Nanobody Variants against an NADH-Flavin Reductase

Target, an NADH-flavin reductase from Betaproteobacteria (the sequence may be one domain of it): MVVGGAGSLEVAPGVQLVDTPEFPEQWKASALGAREALNLLRAETELNWTLLSPSAMLQPGQRTGQFRLGKDQLLVDAEGNSHISVEDYAVAMIDELEKGEHPRSRFTVGY
Starting nanobody, the first parent, numbered sequentially along the chain: QVQLVESGGGLVQPGRSLRLSCAASGYDDYFDYMAWYRQAPGKQRELVASIFGNFFTLYADSVKGRFTISRDNGKNTVYLQMNSLKPEDTAVYYCNVDFDDYWGQGTQVTVSS

Predicted starting complex, target first:
């Protein structure tokens, strides 16, 4: 199980979050590194990897147990914001360790 | 199950405006991604504008400054305000939500004298 970044999640077909003008410059190098790590994992043929990308905002909050899962598209809530608490990110990670529903793939979590 | 209904197309003179609407039905939630595409005769379908969440909009270069995409999540509806229309904007305009998953049947926009 790998902790991913949100930068490689799409916000339009073929357009990743890290490649938008709105993406903060100070985090761009880290986000590009995380994208390259995902690209390397996708070429992996031996390891049974899974990568969980957070929403754009990952912050301490509450453990609610109420969240959505996605694949390669950034998730946004009803107000149009992309966020998930650290506590619920951890719940999603443990759920996947128990269920194994995303073998050799990246998934994401958000409200 | 999900149905998208476009409206607001028509025949207009160059320089005029139209407002397209697309209402989604058969879905009780909201869409993260909503977009307008267009296809002119003999051309491939192209992105006109997209809106993701409340923080990212994307426009084709040919429509920047003239077209504005917006959405009303309470009505599950996306809009395209088309100002300063040109004959080159003539096309069938398609509503798209959820990336490639759902498409409307299209509405014709014709800009001609």

Every structure and every outcome below is a structure prediction model's reading of the interface; none of it is a laboratory measurement.

1. Problem: Position 55 of the nanobody lies in CDR2. The mutation p.Phe55Ile swaps a flat aromatic ring for a smaller, branched, still greasy side chain. Does the complex tolerate it? Solution: The variant is predicted to destabilize the complex, so the parent stays. In the parent, Phe55 rests against the target's Leu74 and Val76. With Ile55 the model does not settle on a placement, so no replacement contacts can be read. One inference is that the smaller side chain covers these two greasy target residues less fully.

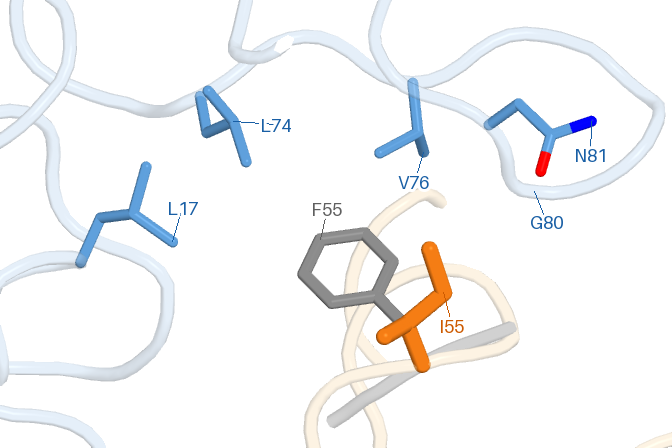
Close-up of p.Phe55Ile, with the old side chain in gray, the new one in orange and target residues, including Leu74 and Val76, in blue. These views use one predicted model apiece and draw its polar contacts as dashes; some don't hold up in repeat predictions, and the text doesn't count them.

2. Problem: Position 99 is in CDR3. The mutation p.Phe99Tyr keeps the aromatic ring and adds one hydroxyl group. Is that a harmless addition? Solution: It is not, according to the model: the variant is predicted to destabilize the complex, and the parent is kept. Phe99 packs against a broad patch of the target made of Glu10, Val11, Ala12, Pro13 and Gln73. No reliable position emerges for Tyr99. The added hydroxyl probably fits poorly in a contact that is largely greasy, since a polar group pays a price when it is buried without a partner.

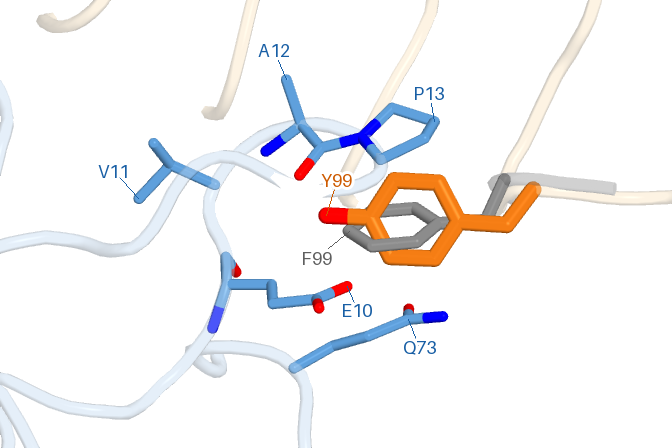
Close-up of p.Phe99Tyr, with target residues Glu10, Val11, Ala12, Pro13 and Gln73.

3. Problem: Back at CDR2, p.Phe55Leu offers another greasy, non-aromatic side chain, more flexible than isoleucine. How does leucine fare at this position? Solution: The complex is predicted to be destabilized by this variant too, and the parent remains unchanged. What is at stake is again the packing of Phe55 on the target's Leu74 and Val76. The model cannot place Leu55 with confidence. As with isoleucine, the likely loss is the broad surface of the ring, though without a settled structure this stays an inference.

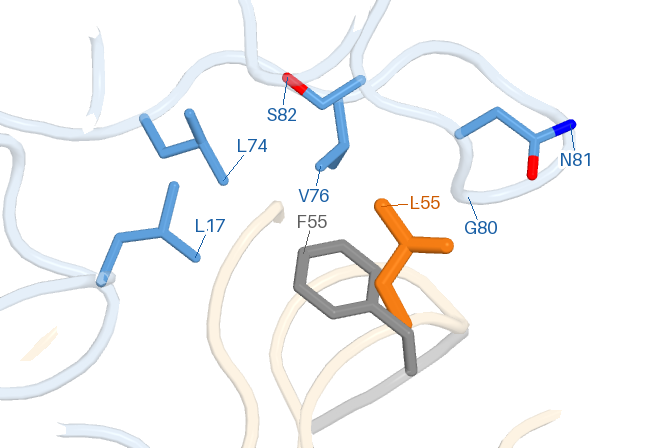
Close-up of p.Phe55Leu, with target residues including Leu74, Val76 and Ser82.

4. Problem: Position 32 sits in CDR1 and carries a negative charge in the parent. The mutation p.Asp32Leu replaces it with a greasy side chain of somewhat larger size. Is the charge worth keeping? Solution: Against leucine, it appears so. The variant is predicted to destabilize the complex, and the parent carries on. Asp32 forms a salt bridge with the target's Arg68 and also packs on its Val76. Leucine cannot form a salt bridge, which may account for part of the loss, but the variant's own contacts are not resolved.

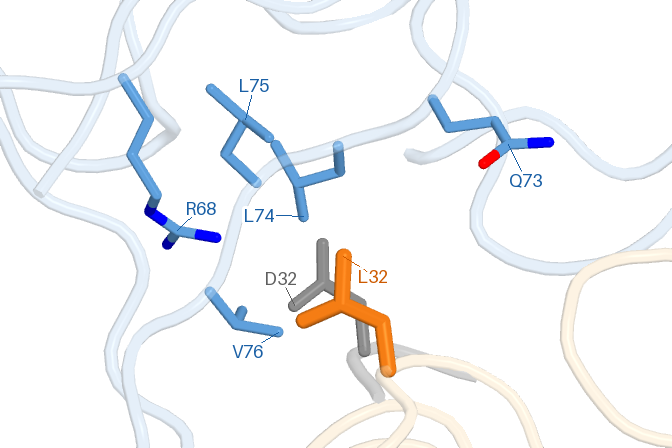
Close-up of p.Asp32Leu, with target residues including Arg68 and Val76.

5. Problem: Two mutations come together here: p.Asp32Glu in CDR1, which keeps the charge on a longer side chain, and p.Phe99Ile in CDR3, which removes an aromatic ring. What does the pair do? Solution: The pair is predicted to destabilize the complex, leaving the parent in place. In the parent, Asp32 pairs with target Arg68 and touches Val76, while Phe99 covers Glu10, Val11, Ala12, Pro13 and Gln73. Neither new side chain has a dependable placement. Isoleucine offers less surface than phenylalanine for that wide patch, a plausible contribution, but the two effects cannot be separated.

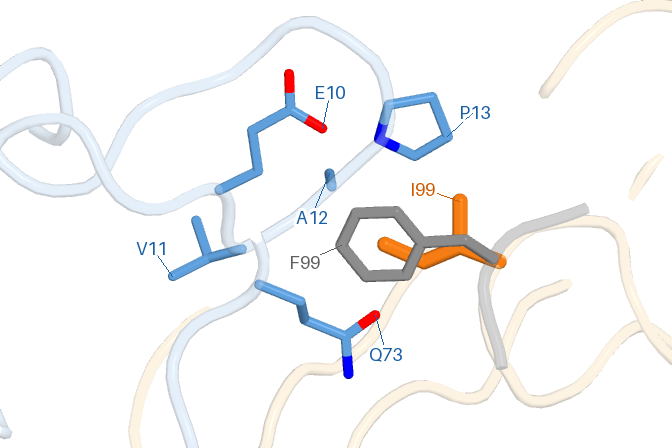
Close-up of p.Phe99Ile, with target residues Glu10, Val11, Ala12, Pro13 and Gln73.

6. Problem: The next variant combines p.Tyr33Thr in CDR1 with p.Phe99His in CDR3. The first trades a large aromatic residue for a small polar one; the second keeps a ring but makes it polar. Can the interface absorb both? Solution: The variant is predicted to destabilize the complex, so the parent is retained. Tyr33 and Phe99 both pack on the target's Ala12 and Pro13, and Phe99 also reaches Glu10, Val11 and Gln73. The model reaches no firm structure for the new pair. Together the mutations take greasy aromatic surface away from one shared patch, which is a reasonable explanation, but neither can be blamed alone.

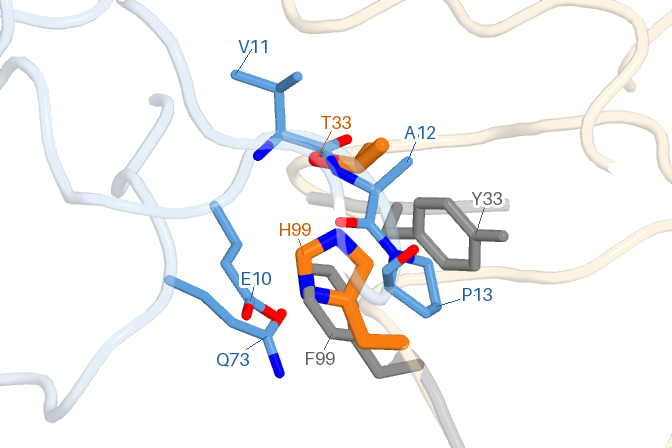
Close-up of p.Tyr33Thr and p.Phe99His, with target residues including Ala12 and Pro13.

7. Problem: Position 32 in CDR1 is tested again, this time with p.Asp32Ser. Serine is small and polar but has no charge, so it cannot form a salt bridge. Is that a loss? Solution: On the contrary, the variant is predicted to stabilize the complex by a large margin, and it becomes the new parent. The salt bridge to target Arg68 disappears, and Ser32 only grazes Leu74 and Val76. Elsewhere, Tyr30 gains packing on target Gly80 but gives up hydrogen bonds to the backbone of Val76 and Ala78, and Asn73 loses its own to Ala78. The contact list therefore shrinks, and does not explain the gain. Perhaps a small neutral residue avoids the cost of stripping water from a charge, without adding leucine's greasy bulk.

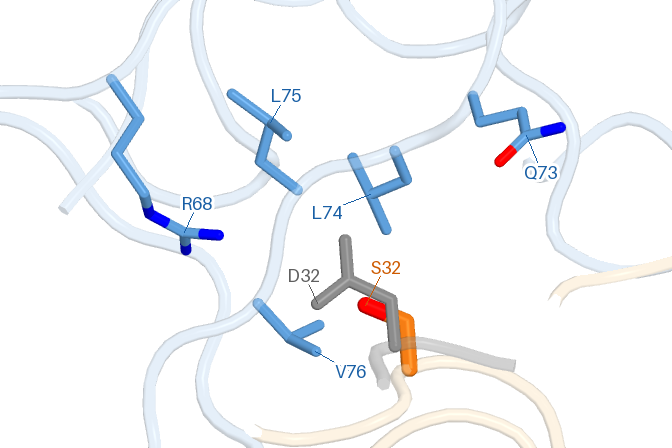
Close-up of p.Asp32Ser, with target residues including Arg68, Leu74 and Val76.

8. Problem: With Ser32 now in the parent, p.Phe99Leu exchanges the CDR3 ring for a greasy but non-aromatic side chain. Is greasiness enough at position 99? Solution: It seems not to be: the variant is predicted to destabilize the complex strongly, and the parent stands. Phe99 still packs on target Glu10, Val11, Ala12, Pro13 and Gln73, and Leu99 has no trustworthy placement there. Because this is a single mutation, the penalty belongs to it. The flat, wide face of phenylalanine probably suits this patch better than leucine's narrower branches.

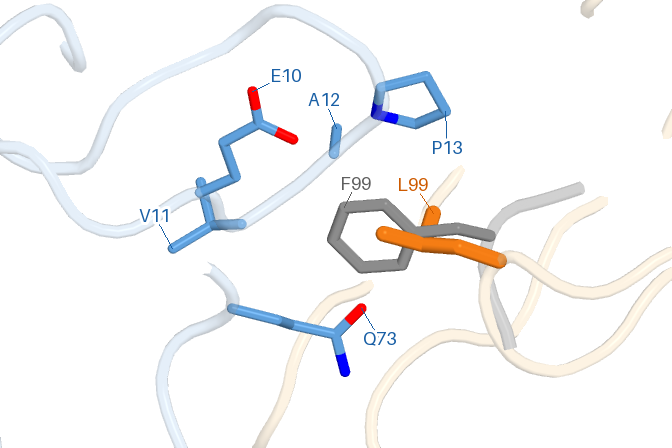
Close-up of p.Phe99Leu, with target residues Glu10, Val11, Ala12, Pro13 and Gln73.

9. Problem: Asn54 is in CDR2, and p.Asn54Asp changes it to a residue of nearly identical size that carries a negative charge. Does so small a change matter? Solution: It does, since the variant is predicted to destabilize the complex, and the parent holds. Asn54 is richly connected: its side chain hydrogen-bonds to the backbone of target Glu79 and to Asn81, its backbone bonds to that of Gly80, and it packs on Gly80. Asp54 keeps no lasting contact with the target, and nearby Phe55 loses its packing on Leu74. Size hardly changes, so the new charge is the likely culprit, close as it is to a target stretch containing the acidic Asp77 and Glu79.

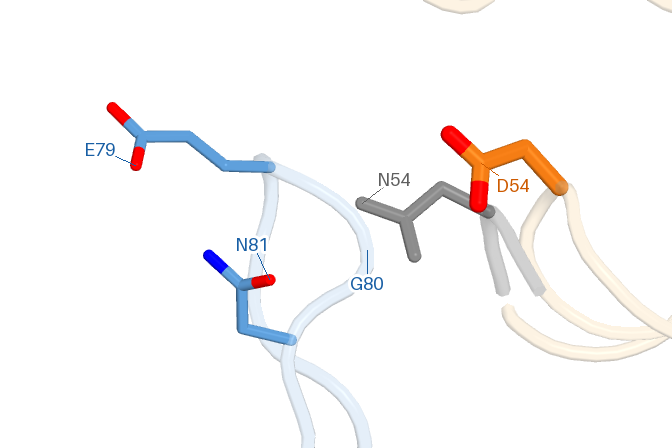
Close-up of p.Asn54Asp, with target residues Glu79, Gly80 and Asn81.

10. Problem: This variant carries two neighboring CDR2 mutations, p.Gly53Leu and p.Phe55Arg. One adds bulk where there is no side chain; the other puts a long positive charge in place of a ring. What follows? Solution: The complex is predicted to be heavily destabilized, and the parent is unchanged. Gly53 makes only marginal contact with target Val76 and Gly80, whereas Phe55 packs on Leu74. Neither replacement finds a convincing position. A charged arginine is a poor chemical match for greasy Leu74, which may contribute, but the added bulk at position 53 could matter as much.

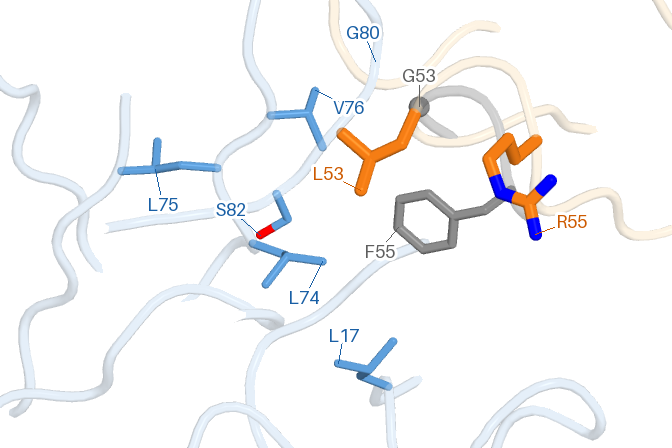
Close-up of p.Gly53Leu and p.Phe55Arg, with the variant laid onto the earlier design's pose and target residues including Leu74, Val76 and Gly80.

11. Problem: Consider p.Asp29Phe in CDR1 together with p.Phe52Asn in CDR2. The pair adds a ring at one position and removes one at another. Does the exchange balance? Solution: The pair is predicted to destabilize the complex by a wide margin, so the parent goes forward as it was. Asp29 has no stable contact with the target, while Phe52 packs on Val11, Leu74 and Val76. The variant's structure is too uncertain to show where Phe29 or Asn52 ends up. The contacts cannot say which mutation does the damage, or whether the combination does.

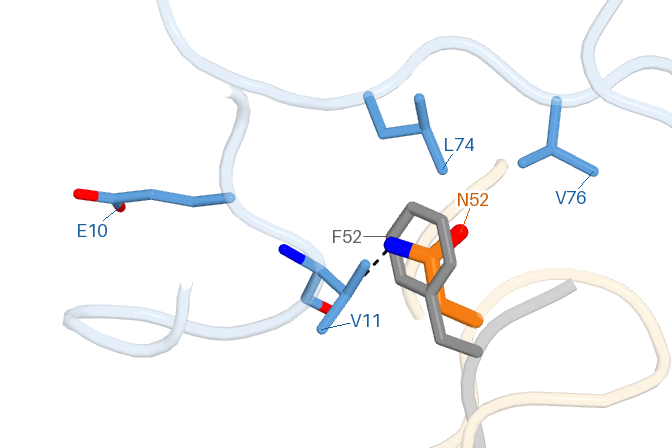
Close-up of p.Phe52Asn, with target residues Glu10, Val11, Leu74 and Val76.

12. Problem: Asp100 directly follows Phe99 in CDR3. The mutation p.Asp100Lys reverses its charge and lengthens the side chain. Does a residue at the edge of the contact tolerate this? Solution: The variant is predicted to destabilize the complex severely, and the parent is kept. Asp100 itself makes only a faint contact with target Pro13, and Lys100 cannot be placed reliably. So little direct contact does not explain so large a penalty. An effect on the shape of the CDR3 loop is possible, but nothing here demonstrates it.

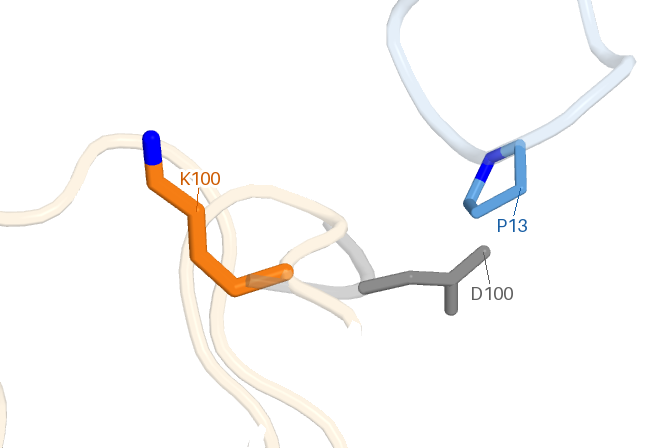
Close-up of p.Asp100Lys, with the variant laid onto the earlier design's pose and target residue Pro13.

13. Problem: Two adjacent CDR2 residues change at once: p.Phe55Ile, seen before on its own in the original parent, and p.Phe56Tyr, which adds a hydroxyl to a ring. Does isoleucine do any better in this company? Solution: Here the variant is predicted to stabilize the complex, and it becomes the parent. Ile55 keeps the packing on target Leu74 that Phe55 had. Position 56 shifts from Val11, Thr20 and Glu22 to Val11, Val15 and Thr20. Both side chains thus keep useful greasy surface on the target, but that describes a contact preserved more than a gain explained. The mutations are not separated, and the background now contains Ser32, so the credit stays shared.

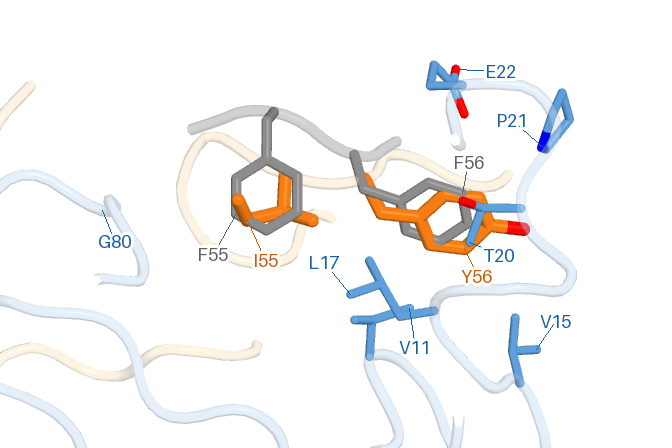
Close-up of p.Phe55Ile and p.Phe56Tyr, with target residues including Val11, Val15, Thr20 and Glu22.

14. Problem: The variant pairs p.Ser32Asp, which restores the original CDR1 charge, with p.Ile55Leu, which keeps a greasy side chain of equal size but different branching. Is either change neutral in the new parent? Solution: Together they are predicted to destabilize the complex greatly, and the parent survives. Asp32 packs on target Val76, but no salt bridge to Arg68 returns. Leu55 loses Leu74 and merely brushes Glu22. Tyr30 regains hydrogen bonds to the backbone of Val76 and Ala78 while losing Gly80; Tyr56 gains Leu17 but leaves Val15 and Thr20. Those extra hydrogen bonds evidently do not compensate. Side-chain shape may matter at position 55, though the pair leaves this unproven.

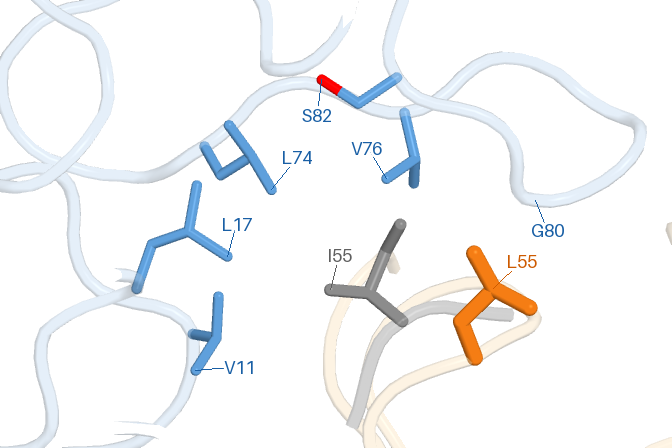
Close-up of p.Ile55Leu, with target residues including Leu74, Val76 and Ser82.

15. Problem: Two tyrosines become charged: p.Tyr30Lys in CDR1 and p.Tyr56Asp in CDR2. Can charge stand in for aromatic surface? Solution: The variant is predicted to destabilize the complex by a large amount, and the parent does not change. Tyr30 packs on target Val76, Ala78 and Gly80, and Lys30 holds none of these. Asp56 retains Val11 and Thr20 but loses Val15, which Leu58 now covers, and its negative charge lies near that of target Glu22. Repulsion between like charges is a sensible partial reason, with the share due to Lys30 unknown.

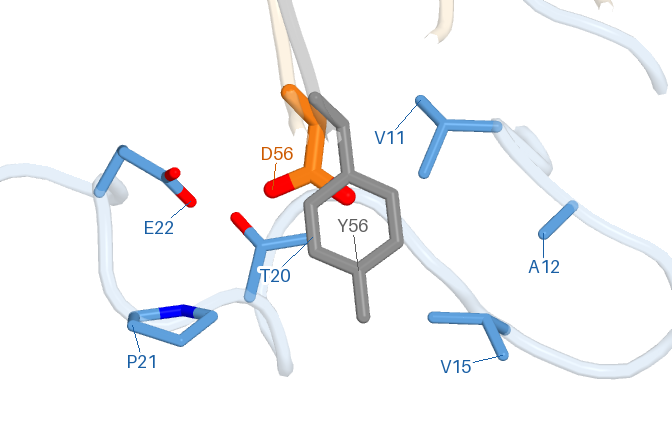
Close-up of p.Tyr56Asp, with target residues including Val11, Val15, Thr20 and Glu22.

16. Problem: In CDR2, p.Phe52Asn and p.Tyr56Ala remove two aromatic rings together, leaving a polar side chain and a very small one. Is this too much surface to give up? Solution: Apparently not: the variant is predicted to stabilize the complex, and it takes over as the parent. Phe52 had packed on target Val11, Leu74 and Val76; the side chain of Asn52 instead hydrogen-bonds to the backbone of Val11. Position 56 keeps only Val11, losing Val15 and Thr20. Meanwhile Ile55 adds Val76 and Ser82 to its contacts, and Ser32 packs on Val76, although Tyr30 lets go of Val76 and Gly80. Perhaps the smaller side chains leave room for Ile55 to engage more fully. The two mutations share the result.

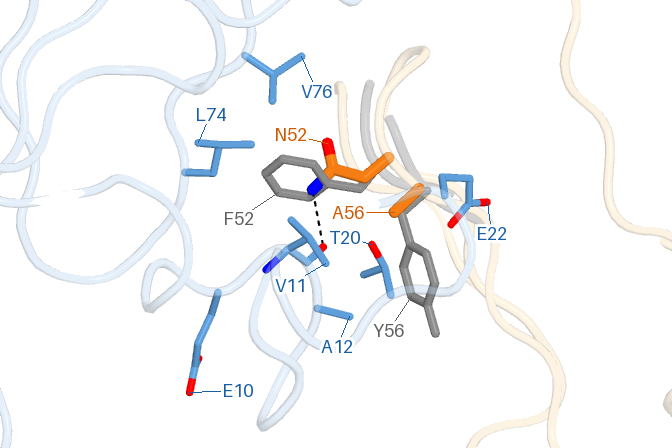
Close-up of p.Phe52Asn and p.Tyr56Ala, with target residues including Val11, Thr20, Leu74 and Val76.

17. Problem: The CDR3 mutation p.Phe99Leu returns in the remodeled parent. Do the changes in CDR1 and CDR2 make leucine acceptable now? Solution: They do not. The variant is predicted to destabilize the complex strongly, as it did before, and the parent is retained. Phe99 packs on target Glu10, Val11, Ala12, Pro13 and Gln73; Leu99 holds no lasting contact with the target at all, and Asn54 loses its hydrogen bond to Asn81. Leucine's lack of a broad aromatic face again offers the simplest inference.

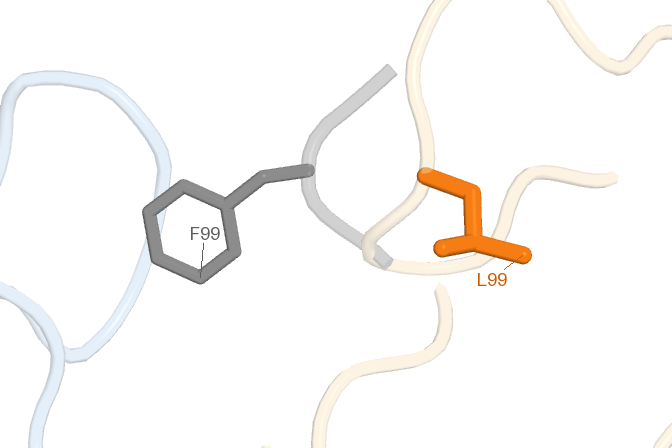
Close-up of p.Phe99Leu, with the old binder laid onto the new pose and no target residue close enough to be drawn.

The overall best design is therefore the parent that carries p.Asp32Ser, p.Phe52Asn, p.Phe55Ile and p.Phe56Ala. It is predicted to form a far more stable complex than the starting nanobody, with a confidently modelled interface.

Final nanobody: QVQLVESGGGLVQPGRSLRLSCAASGYDDYFSYMAWYRQAPGKQRELVASINGNIATLYADSVKGRFTISRDNGKNTVYLQMNSLKPEDTAVYYCNVDFDDYWGQGTQVTVSS

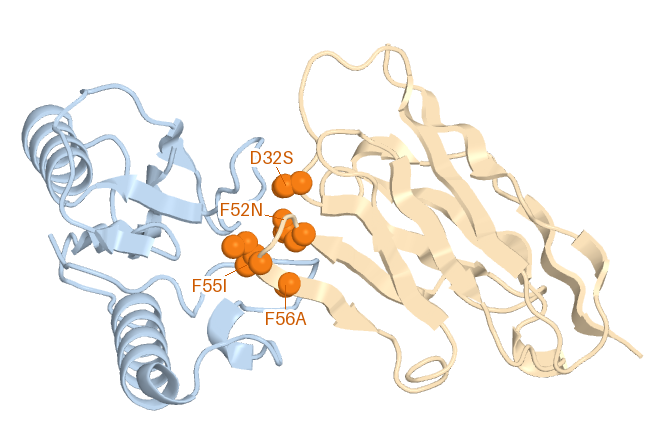
The whole final complex, with the target in pale blue, the binder in pale orange and the side chains that differ from the start as orange spheres.

What this target wants from a binder, as far as the predictions go, begins with an aromatic anchor in CDR3. They favor phenylalanine at position 99, spread over target Glu10, Val11, Ala12, Pro13 and Gln73. Tyrosine and leucine are each unfavorable there on their own, and isoleucine and histidine appear only in unfavorable pairs. Tyr33 shares the Ala12 and Pro13 patch and is best left alone, although its only replacement, threonine, came with a change at 99.

In CDR2, the predictions favor a neutral asparagine at position 54, bonded to the target's Glu79, Gly80 and Asn81; aspartate loses that network. Position 55 needs a greasy side chain against Leu74 and Val76, but the best choice depends on its surroundings: isoleucine is unfavorable alone in the starting design, yet belongs to the favored combinations. Leucine and arginine find no support. Asparagine at 52 and alanine at 56 work together, but neither has been tested alone, and asparagine at 52 also appears in an unfavorable pair with Phe29. Aspartate at 56, near Glu22, looks risky.

In CDR1, small, neutral serine is favored at position 32 over aspartate, even at the cost of a salt bridge, while leucine is disfavored. Tyr30 packs on Asp77 and Ala78 in the final design, and lysine there is doubtful. Asp100 also deserves caution: reversing its charge is strongly disfavored despite its faint contact. The broader lesson is that a longer contact list does not guarantee a better predicted complex, and that a mutation should be judged again when its neighbors change.